Substitutions in a nanobody against an Asgard ribosomal protein eS6

A loop tyrosine, flanked by a helix and a short strand, marks the site studied here on the small ribosomal subunit protein eS6 of the Asgard group. The binder is a 118-residue nanobody. Structures and effects on binding are all computed estimates, and none has been measured.

Target sequence: MSQALEFKLNIGDKKGKAYVKIVKEEQANALIGYKIGQTVQGSLIGLEDWTFIITGGSDRSGFPMRKSVDGPGRKKHLLRGGVGYHPPRKGRRARKSVRGNTISEAIYQINLKVEKEGKKPLEELIGETSS

Starting nanobody: QVQLVESGGGLVQAGGSLRLSCVVSGSDFSDDTYGWYRQAPGKQRELVAAINPRDYTFYVDSVKGRFTISKDNAKKTVYLQMNSLKPEDTADYFCNLLNPPAGEPEVWGQGTQVTVSS

Structure prediction before any mutation:
């Protein structure tokens, strides 16, 4: 059974200009399994000759992805004790969750930066993304 | 270090079929996204098809419905079944990872030549 998967790609170019591209179905499915820090071939998302680096993202509940957390799942992160500070346990629940570094169906936004520029400007290519 | 060995290329008439194979070693295989690329003379290498760890596939428009990518985790092998071949499919075909960490050197195999005669 195929599902209608969709991601919002936030793309930053080397000049600081931002672009938004929505990818669906095949293009979105092709991004499943990618991790923060990995290279993405632009052909997968309709941006021929360009390459990008995944810098982050957020899941559908708004939790940010973290490079240091392996896997696609959400994990509890004890902010009070999670940053090298070790207070006594007080029986408090973990108050914050973070999303792992791996893209899954739970992701809403993916942040990309340009690694290698392609032949056509992004503005032209993104205008062709009705598929 | 990942090593990739492509095979299965050859000369075929238009309308014919070929099955390319890519044996991968030096990795766990099942956790990576693999793809087939092709490079025609005088052109840049371009992605043709990809398959990820959940068996989701991607195809460029020019090969949709004609090419099928698949893999066999036990054999650590990626396949490309090419049907209804056209002269414009003539190229060297290469497999590789699509999800390498940024900044690492690229590793490529020798490729396998596909020539489609009219």
């Amino acid at each position: 059974m195929s599902q209608a998967l969709e991601f919002k790609l936030n793309i930053g170019d080397k000049k600081g200009k931002a672009y938004v591209k929505i990818v669906k179905e095949e293009q979105a499915n092709a991004l499943i399994g990618y991790k923060i820090g990995q290279t993405v071939q632009g052909s997968l998302i309709g941006l021929e000759d360009w390459t990008f680096i995944i810098t982050g993202g957020s899941d559908r509940s708004g939790f940010p992805m973290r490079k240091s957390v392996d896997g696609p799942g959400r994990k509890k992160h004890l902010l009070r004790g999670g940053v090298g500070y070790h207070p006594p346990r007080k029986g408090r629940r973990a108050r914050k969750s973070v999303r792992g570094n791996t893209i899954s169906e739970a992701i809403y936004q993916i942040n990309l930066k340009v690694e290698k520029e392609g032949k056509k400007p992004l503005e032209e290519l993104i205008g062709e993304t009705s598929s | 270090q990942v090593q990739l060995v492509e095979s299965g290329g050859g000369l075929v008439q238009a309308g014919g079929s070929l099955r390319l194979s890519c044996v991968v070693s030096g990795s766990d295989f099942s956790d990576d996204t693999y793809g087939w690329y092709r490079q025609a003379p005088g052109k840049q290498r371009e992605l043709v098809a990809a398959i990820n760890p959940r068996d989701y596939t991607f195809y460029v428009d020019s090969v949709k419905g004609r090419f099928t990518i698949s893999k066999d985790n036990a054999k650590k092998t990626v396949y490309l079944q090419m049907n209804s071949l056209k002269p414009e499919d003539t190229a060297d075909y290469f497999c590789n990872l699509l999800n390498p960490p940024a900044g690492e050197p690229e590793v490529w195999g020798q490729g396998t030549q596909v020539t489609v005669s009219s």

Numbering runs sequentially along each chain and follows no antibody scheme. Every substitution is in the nanobody, and each design is built on and compared with the best so far, called the incumbent. At the outset, the nanobody's CDR2 lies against the target's helix and loop around N29 and I32, while CDR3 runs past the target's tyrosine, Y34, and along its strand from G37 to T39.

A50V+Y56F, both in CDR2, is predicted to bring a large decline in affinity from the starting design. A50 has no persistent contact, whereas Y56 rests against the target's N29 and I32. The variant cannot be placed reliably on the target, so either the added bulk of valine or the missing tyrosine hydroxyl could be responsible.

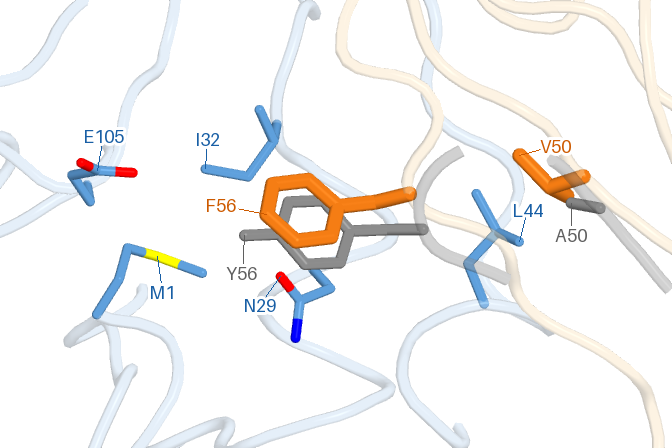
Y56F and A50V near the target's N29, I32, L44 and E105, with old side chains in gray, new ones in orange and target residues in blue. Dashes in these pictures mark polar contacts in a single prediction; a bond that most other predictions lack is treated as absent in the text.

Under Y56L, the interface is expected to become much weaker. No dependable binding mode emerges once the ring that covers the target's N29 and I32 is gone. Since this substitution stands alone, it suggests that an aliphatic side chain cannot replace the flat, hydroxyl-bearing tyrosine.

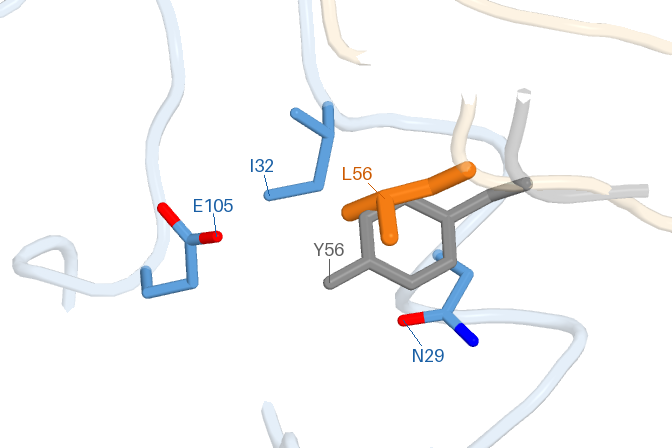
Y56L beside the target's N29, I32 and E105.

For A102L, in CDR3, predicted affinity is severely compromised. A102 forms a main-chain hydrogen bond with the target's G37 and sets its methyl group against the target's I53. With leucine the placement becomes uncertain, perhaps because a larger side chain pushes the two backbones apart.

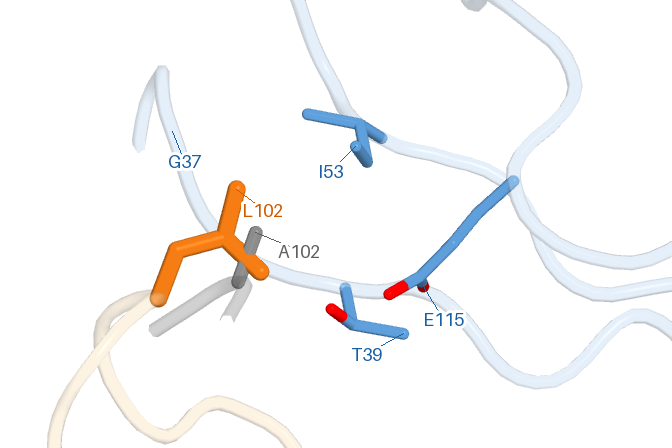
A102L with the target's G37, T39, I53 and E115.

D31S+D55G+P100Q gives a predicted improvement in affinity and becomes the incumbent. In CDR1, S31 grazes the target's G33, where aspartate had no steady partner, while position 55 in CDR2 remains out of contact. Q100 keeps the proline's main-chain hydrogen bond with the target's T39. Elsewhere, N52 loses its bond to the target's I32, and L98 its bond to the target's Y34. The contacts do not explain the gain, and no single substitution can be credited.

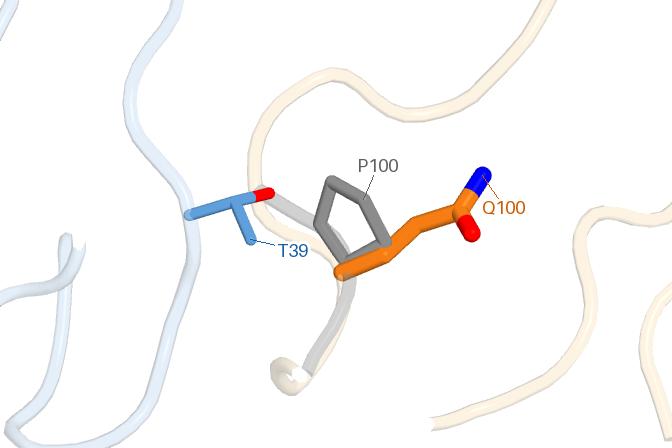
P100Q next to the target's T39.

Under N52Y+F58Y, the modelled interface becomes far weaker. In the incumbent's CDR2, N52 hydrogen-bonds to the backbone of the target's N29, and F58 lies over the target's S43 and L44. The variant finds no reliable position. Replacing a compact amide with a ring is a plausible cause, although the new hydroxyl at 58 may also contribute.

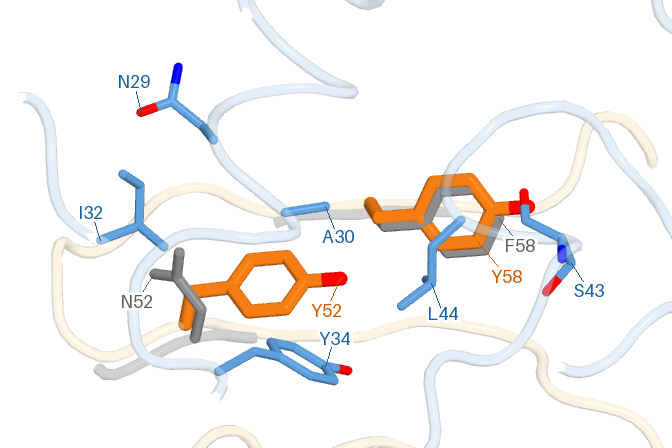
N52Y and F58Y among the target's N29, A30, I32, S43 and L44.

With S31D+N99V, computed affinity is heavily compromised. The first substitution restores the original aspartate near the target's G33. The second removes a CDR3 asparagine that nestles against the target's Y34 and Q38, with a backbone hydrogen bond to the latter. The resulting complex is too uncertain to interpret, but the earlier tolerance of aspartate casts suspicion on the branched, nonpolar valine.

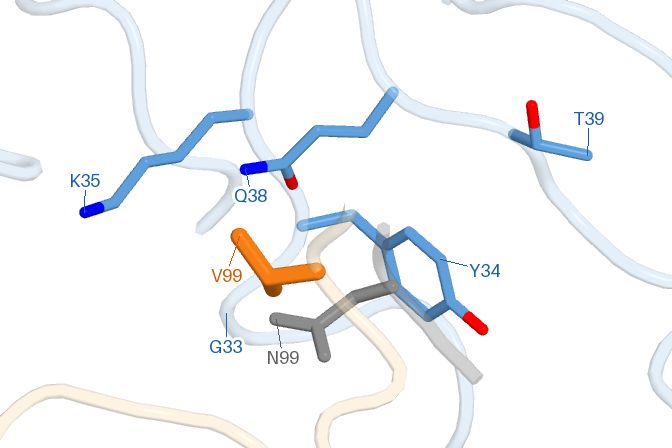
N99V beside the target's Y34, Q38 and T39.

N99T+Q100P is predicted to fall far below the incumbent in affinity. Threonine takes the place beside the target's Y34 and Q38, and proline returns opposite the target's T39. No trustworthy arrangement results. Proline supported the bond to T39 in the starting design, so branching close to the backbone at 99 may be the difficulty, though it is not tested alone.

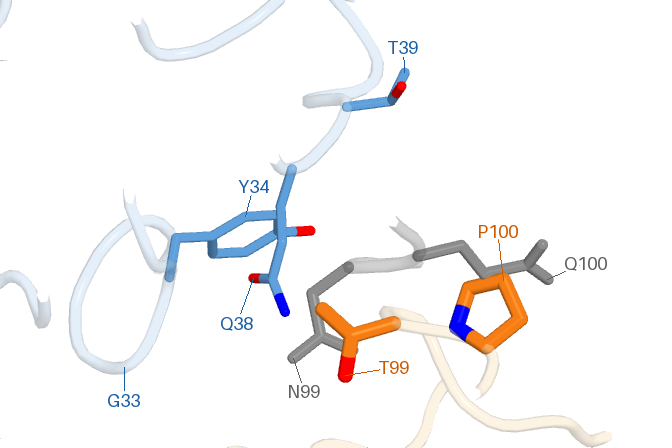
N99T and Q100P with the target's Y34, Q38 and T39.

Under Y56H+F58K+N99S, the interface is expected to weaken greatly. H56 still meets the target's N29, and S99 preserves the asparagine's contacts. K58 lies against the target's E26 and L44 but leaves its S43. New hydrogen bonds also join the nanobody's D32, Q44 and N52 to the target's Q38, K119 and I32, respectively. These additions evidently do not compensate. Placing a charge beside the target's leucine may be costly, but the three effects cannot be separated.

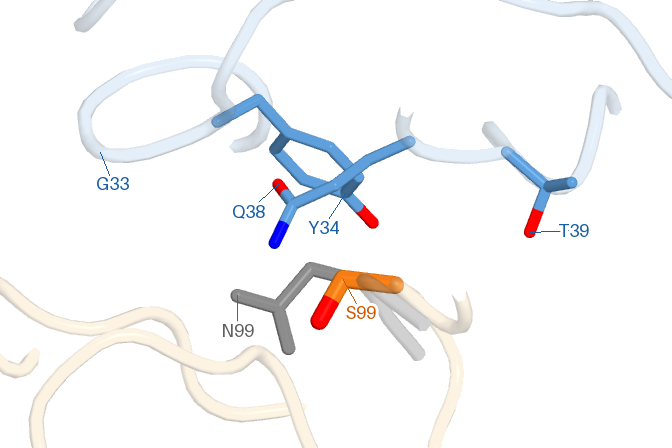
N99S near the target's Y34, Q38 and T39.

N52F leaves predicted affinity badly compromised. Phenylalanine cannot supply the asparagine's hydrogen bond to the backbone of the target's N29, and the nanobody no longer settles into a credible position. This single substitution suggests that an aromatic ring at 52 would also suffice to explain the result of N52Y+F58Y.

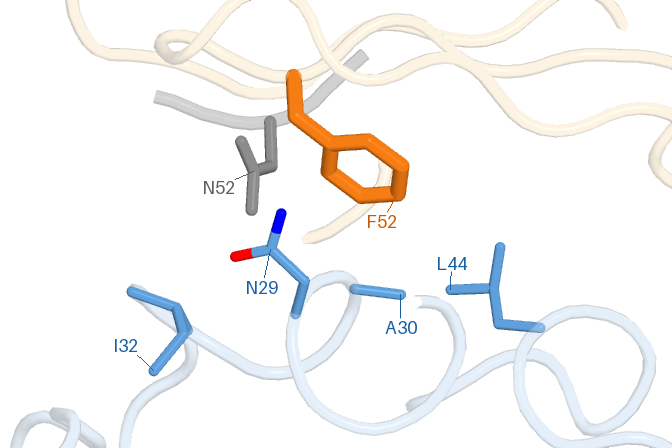
N52F facing the target's N29, A30, I32 and L44.

T33A, in CDR1, yields a large predicted improvement in affinity and becomes the incumbent. Threonine only brushes the target's I32 and Y34, whereas alanine sits directly against Y34. CDR2 also engages more fully: N52 regains its bond to the backbone of the target's I32, Y56 returns to that residue, and P53 meets the target's G33. The nanobody's L98 loses contact with the target's L44. The smaller side chain probably lets the target's loop seat more closely.

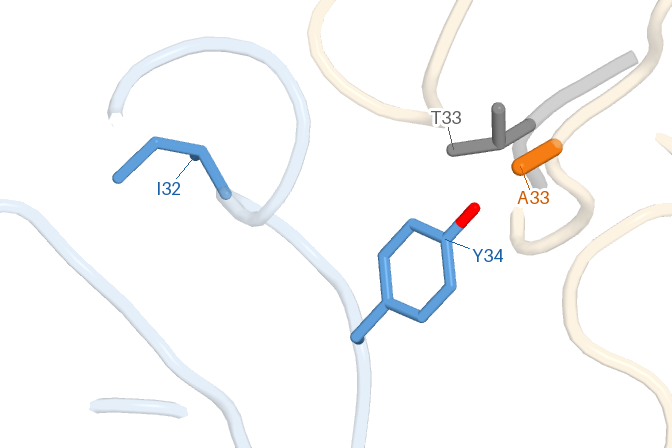
T33A beside the target's I32 and Y34.

Under N52L, the computed interface becomes much weaker. Leucine touches the target's A30 but gives up the hydrogen bonds to the backbone of its N29 and I32. The nanobody's A33, P53 and Y56 also lose their respective contacts with the target's Y34, G33 and I32. Leucine is close to asparagine in shape, so the polar amide appears to be what holds this region together.

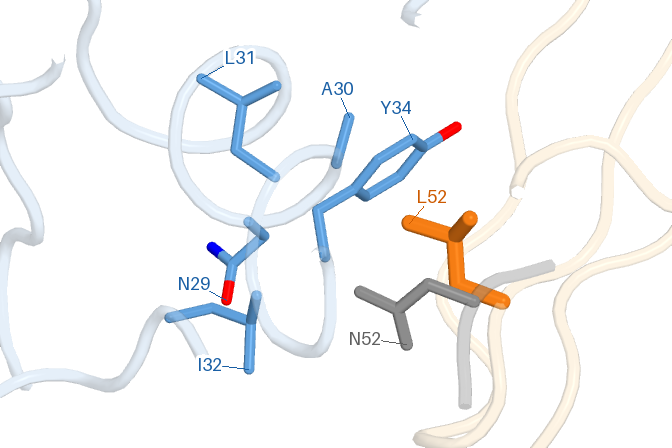
N52L with the target's N29, A30, I32 and Y34.

For A50W+Y56H+A102G, predicted affinity is severely compromised. A large ring replaces an alanine that just reaches the target's L44, histidine replaces the tyrosine over the target's N29 and I32, and glycine removes the methyl group against the target's I53. The variant has no convincing placement, and any of these changes could be the cause.

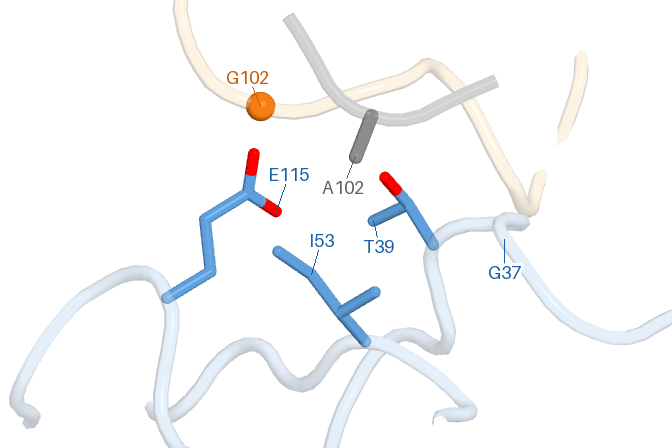
A102G, with the variant laid onto the earlier design's pose, near the target's G37, T39, I53 and E115.

N52G produces a predicted decline in affinity from the incumbent. Glycine makes no lasting contact, so the bonds to the target's N29 and I32 disappear. Y56 also slips off the target's I32, although P53 now reaches the target's Y34. The loss is milder than with leucine, suggesting that removing the amide is costly and that nonpolar bulk in its place adds a further penalty.

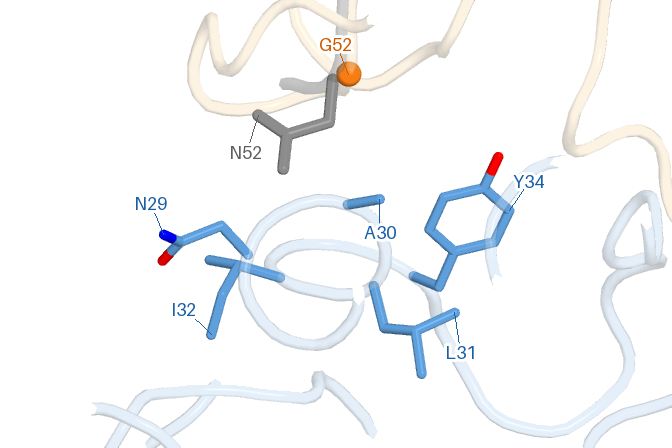
N52G near the target's N29, A30, I32 and Y34.

Under T57N+A102I, the interface is predicted to become far weaker. In CDR2, N57 loses the threonine's marginal contact with the target's E26. I102 keeps the bond to the target's G37 and the contact with its I53, and additionally reaches its E115. The contacts alone do not account for so large a drop. Crowding at 102 would agree with A102L, but T57N may share the blame.

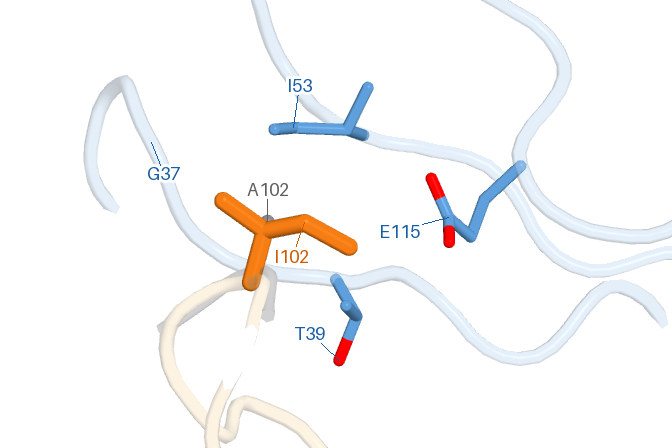
A102I among the target's G37, T39, I53 and E115.

With F58I, predicted affinity is essentially unaltered, and the incumbent stays. Phenylalanine in the incumbent touches the target's E26, S43 and L44, and isoleucine trades S43 for Q27. This position apparently accepts a nonpolar side chain without needing a ring.

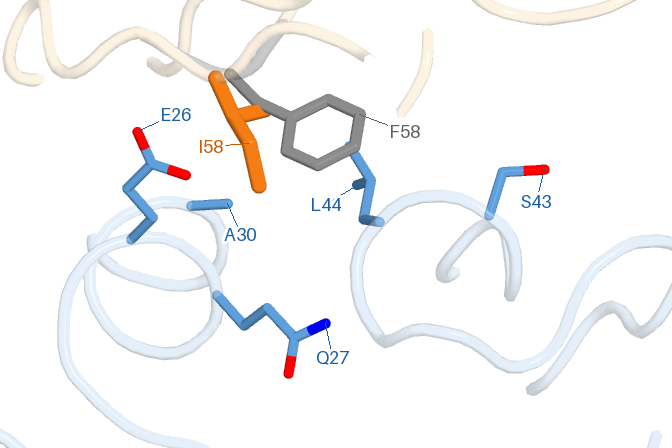
F58I with the target's E26, Q27, S43 and L44.

F58L+L98M brings a predicted improvement in affinity and becomes the incumbent. L58 leaves the target's S43 and L44 and lies along its helix at E26, Q27 and A30. In CDR3, L98 only skims the target's Y34, T39 and Q41, whereas the longer, flexible methionine settles against Q41 and L44. The nanobody's framework Y37 gains a hydrogen bond to the target's S43, and its G103 a backbone bond to the target's E115. Methionine may cover the surface that position 58 vacates, but neither substitution is tested alone.

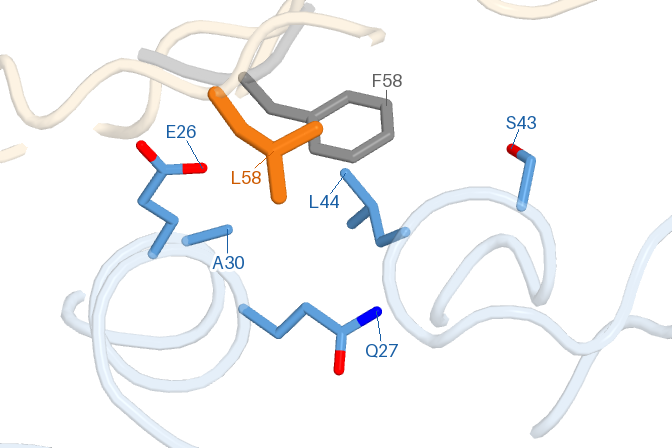
F58L beside the target's E26, Q27, A30, S43 and L44.

The best design overall carries D31S+T33A+D55G+F58L+L98M+P100Q. Its interface is modelled with confidence, and it is predicted to bind far better than the starting nanobody.

Final nanobody: QVQLVESGGGLVQAGGSLRLSCVVSGSDFSSDAYGWYRQAPGKQRELVAAINPRGYTLYVDSVKGRFTISKDNAKKTVYLQMNSLKPEDTADYFCNLMNQPAGEPEVWGQGTQVTVSS

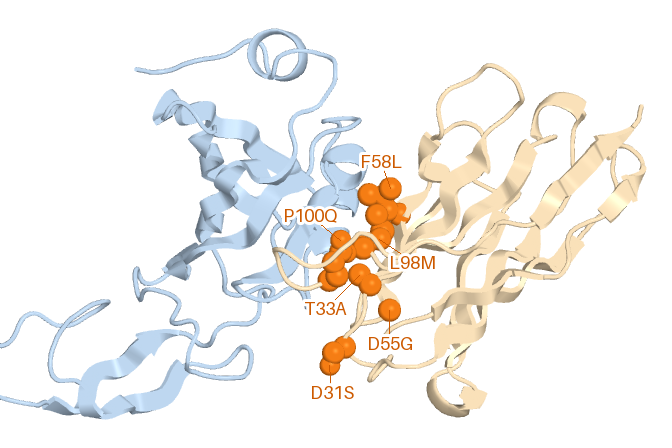
The whole final complex, with the target in pale blue, the nanobody in pale orange and side chains that differ from the start as orange spheres.

The predictions favor a binder that fits closely around the target's stretch from N29 to Y34. This calls for a small side chain at 33 against Y34, asparagine at 52 to bond with the backbone of N29 and I32, and tyrosine at 56, which covers both and in the final design hydrogen-bonds to the target's E105. In CDR3, they favor keeping N99 against the target's Y34 and Q38, main-chain bonds from positions 100 and 102 to the target's T39 and G37, and alanine at 102 beside the target's I53.

Nonpolar side chains suit 58 and 98, with leucine and methionine the favored pair for the target's helix and L44. Salt bridges from the nanobody's R54, K64 and E106 to the target's E105, E26 and K116 complete the modelled interface, although none is probed by substitution. The clearest things to avoid are loss of the amide at 52 and leucine at 56 or 102. Larger residues at 50, branched ones at 99 and lysine at 58 are also suspect, but only from combined substitutions.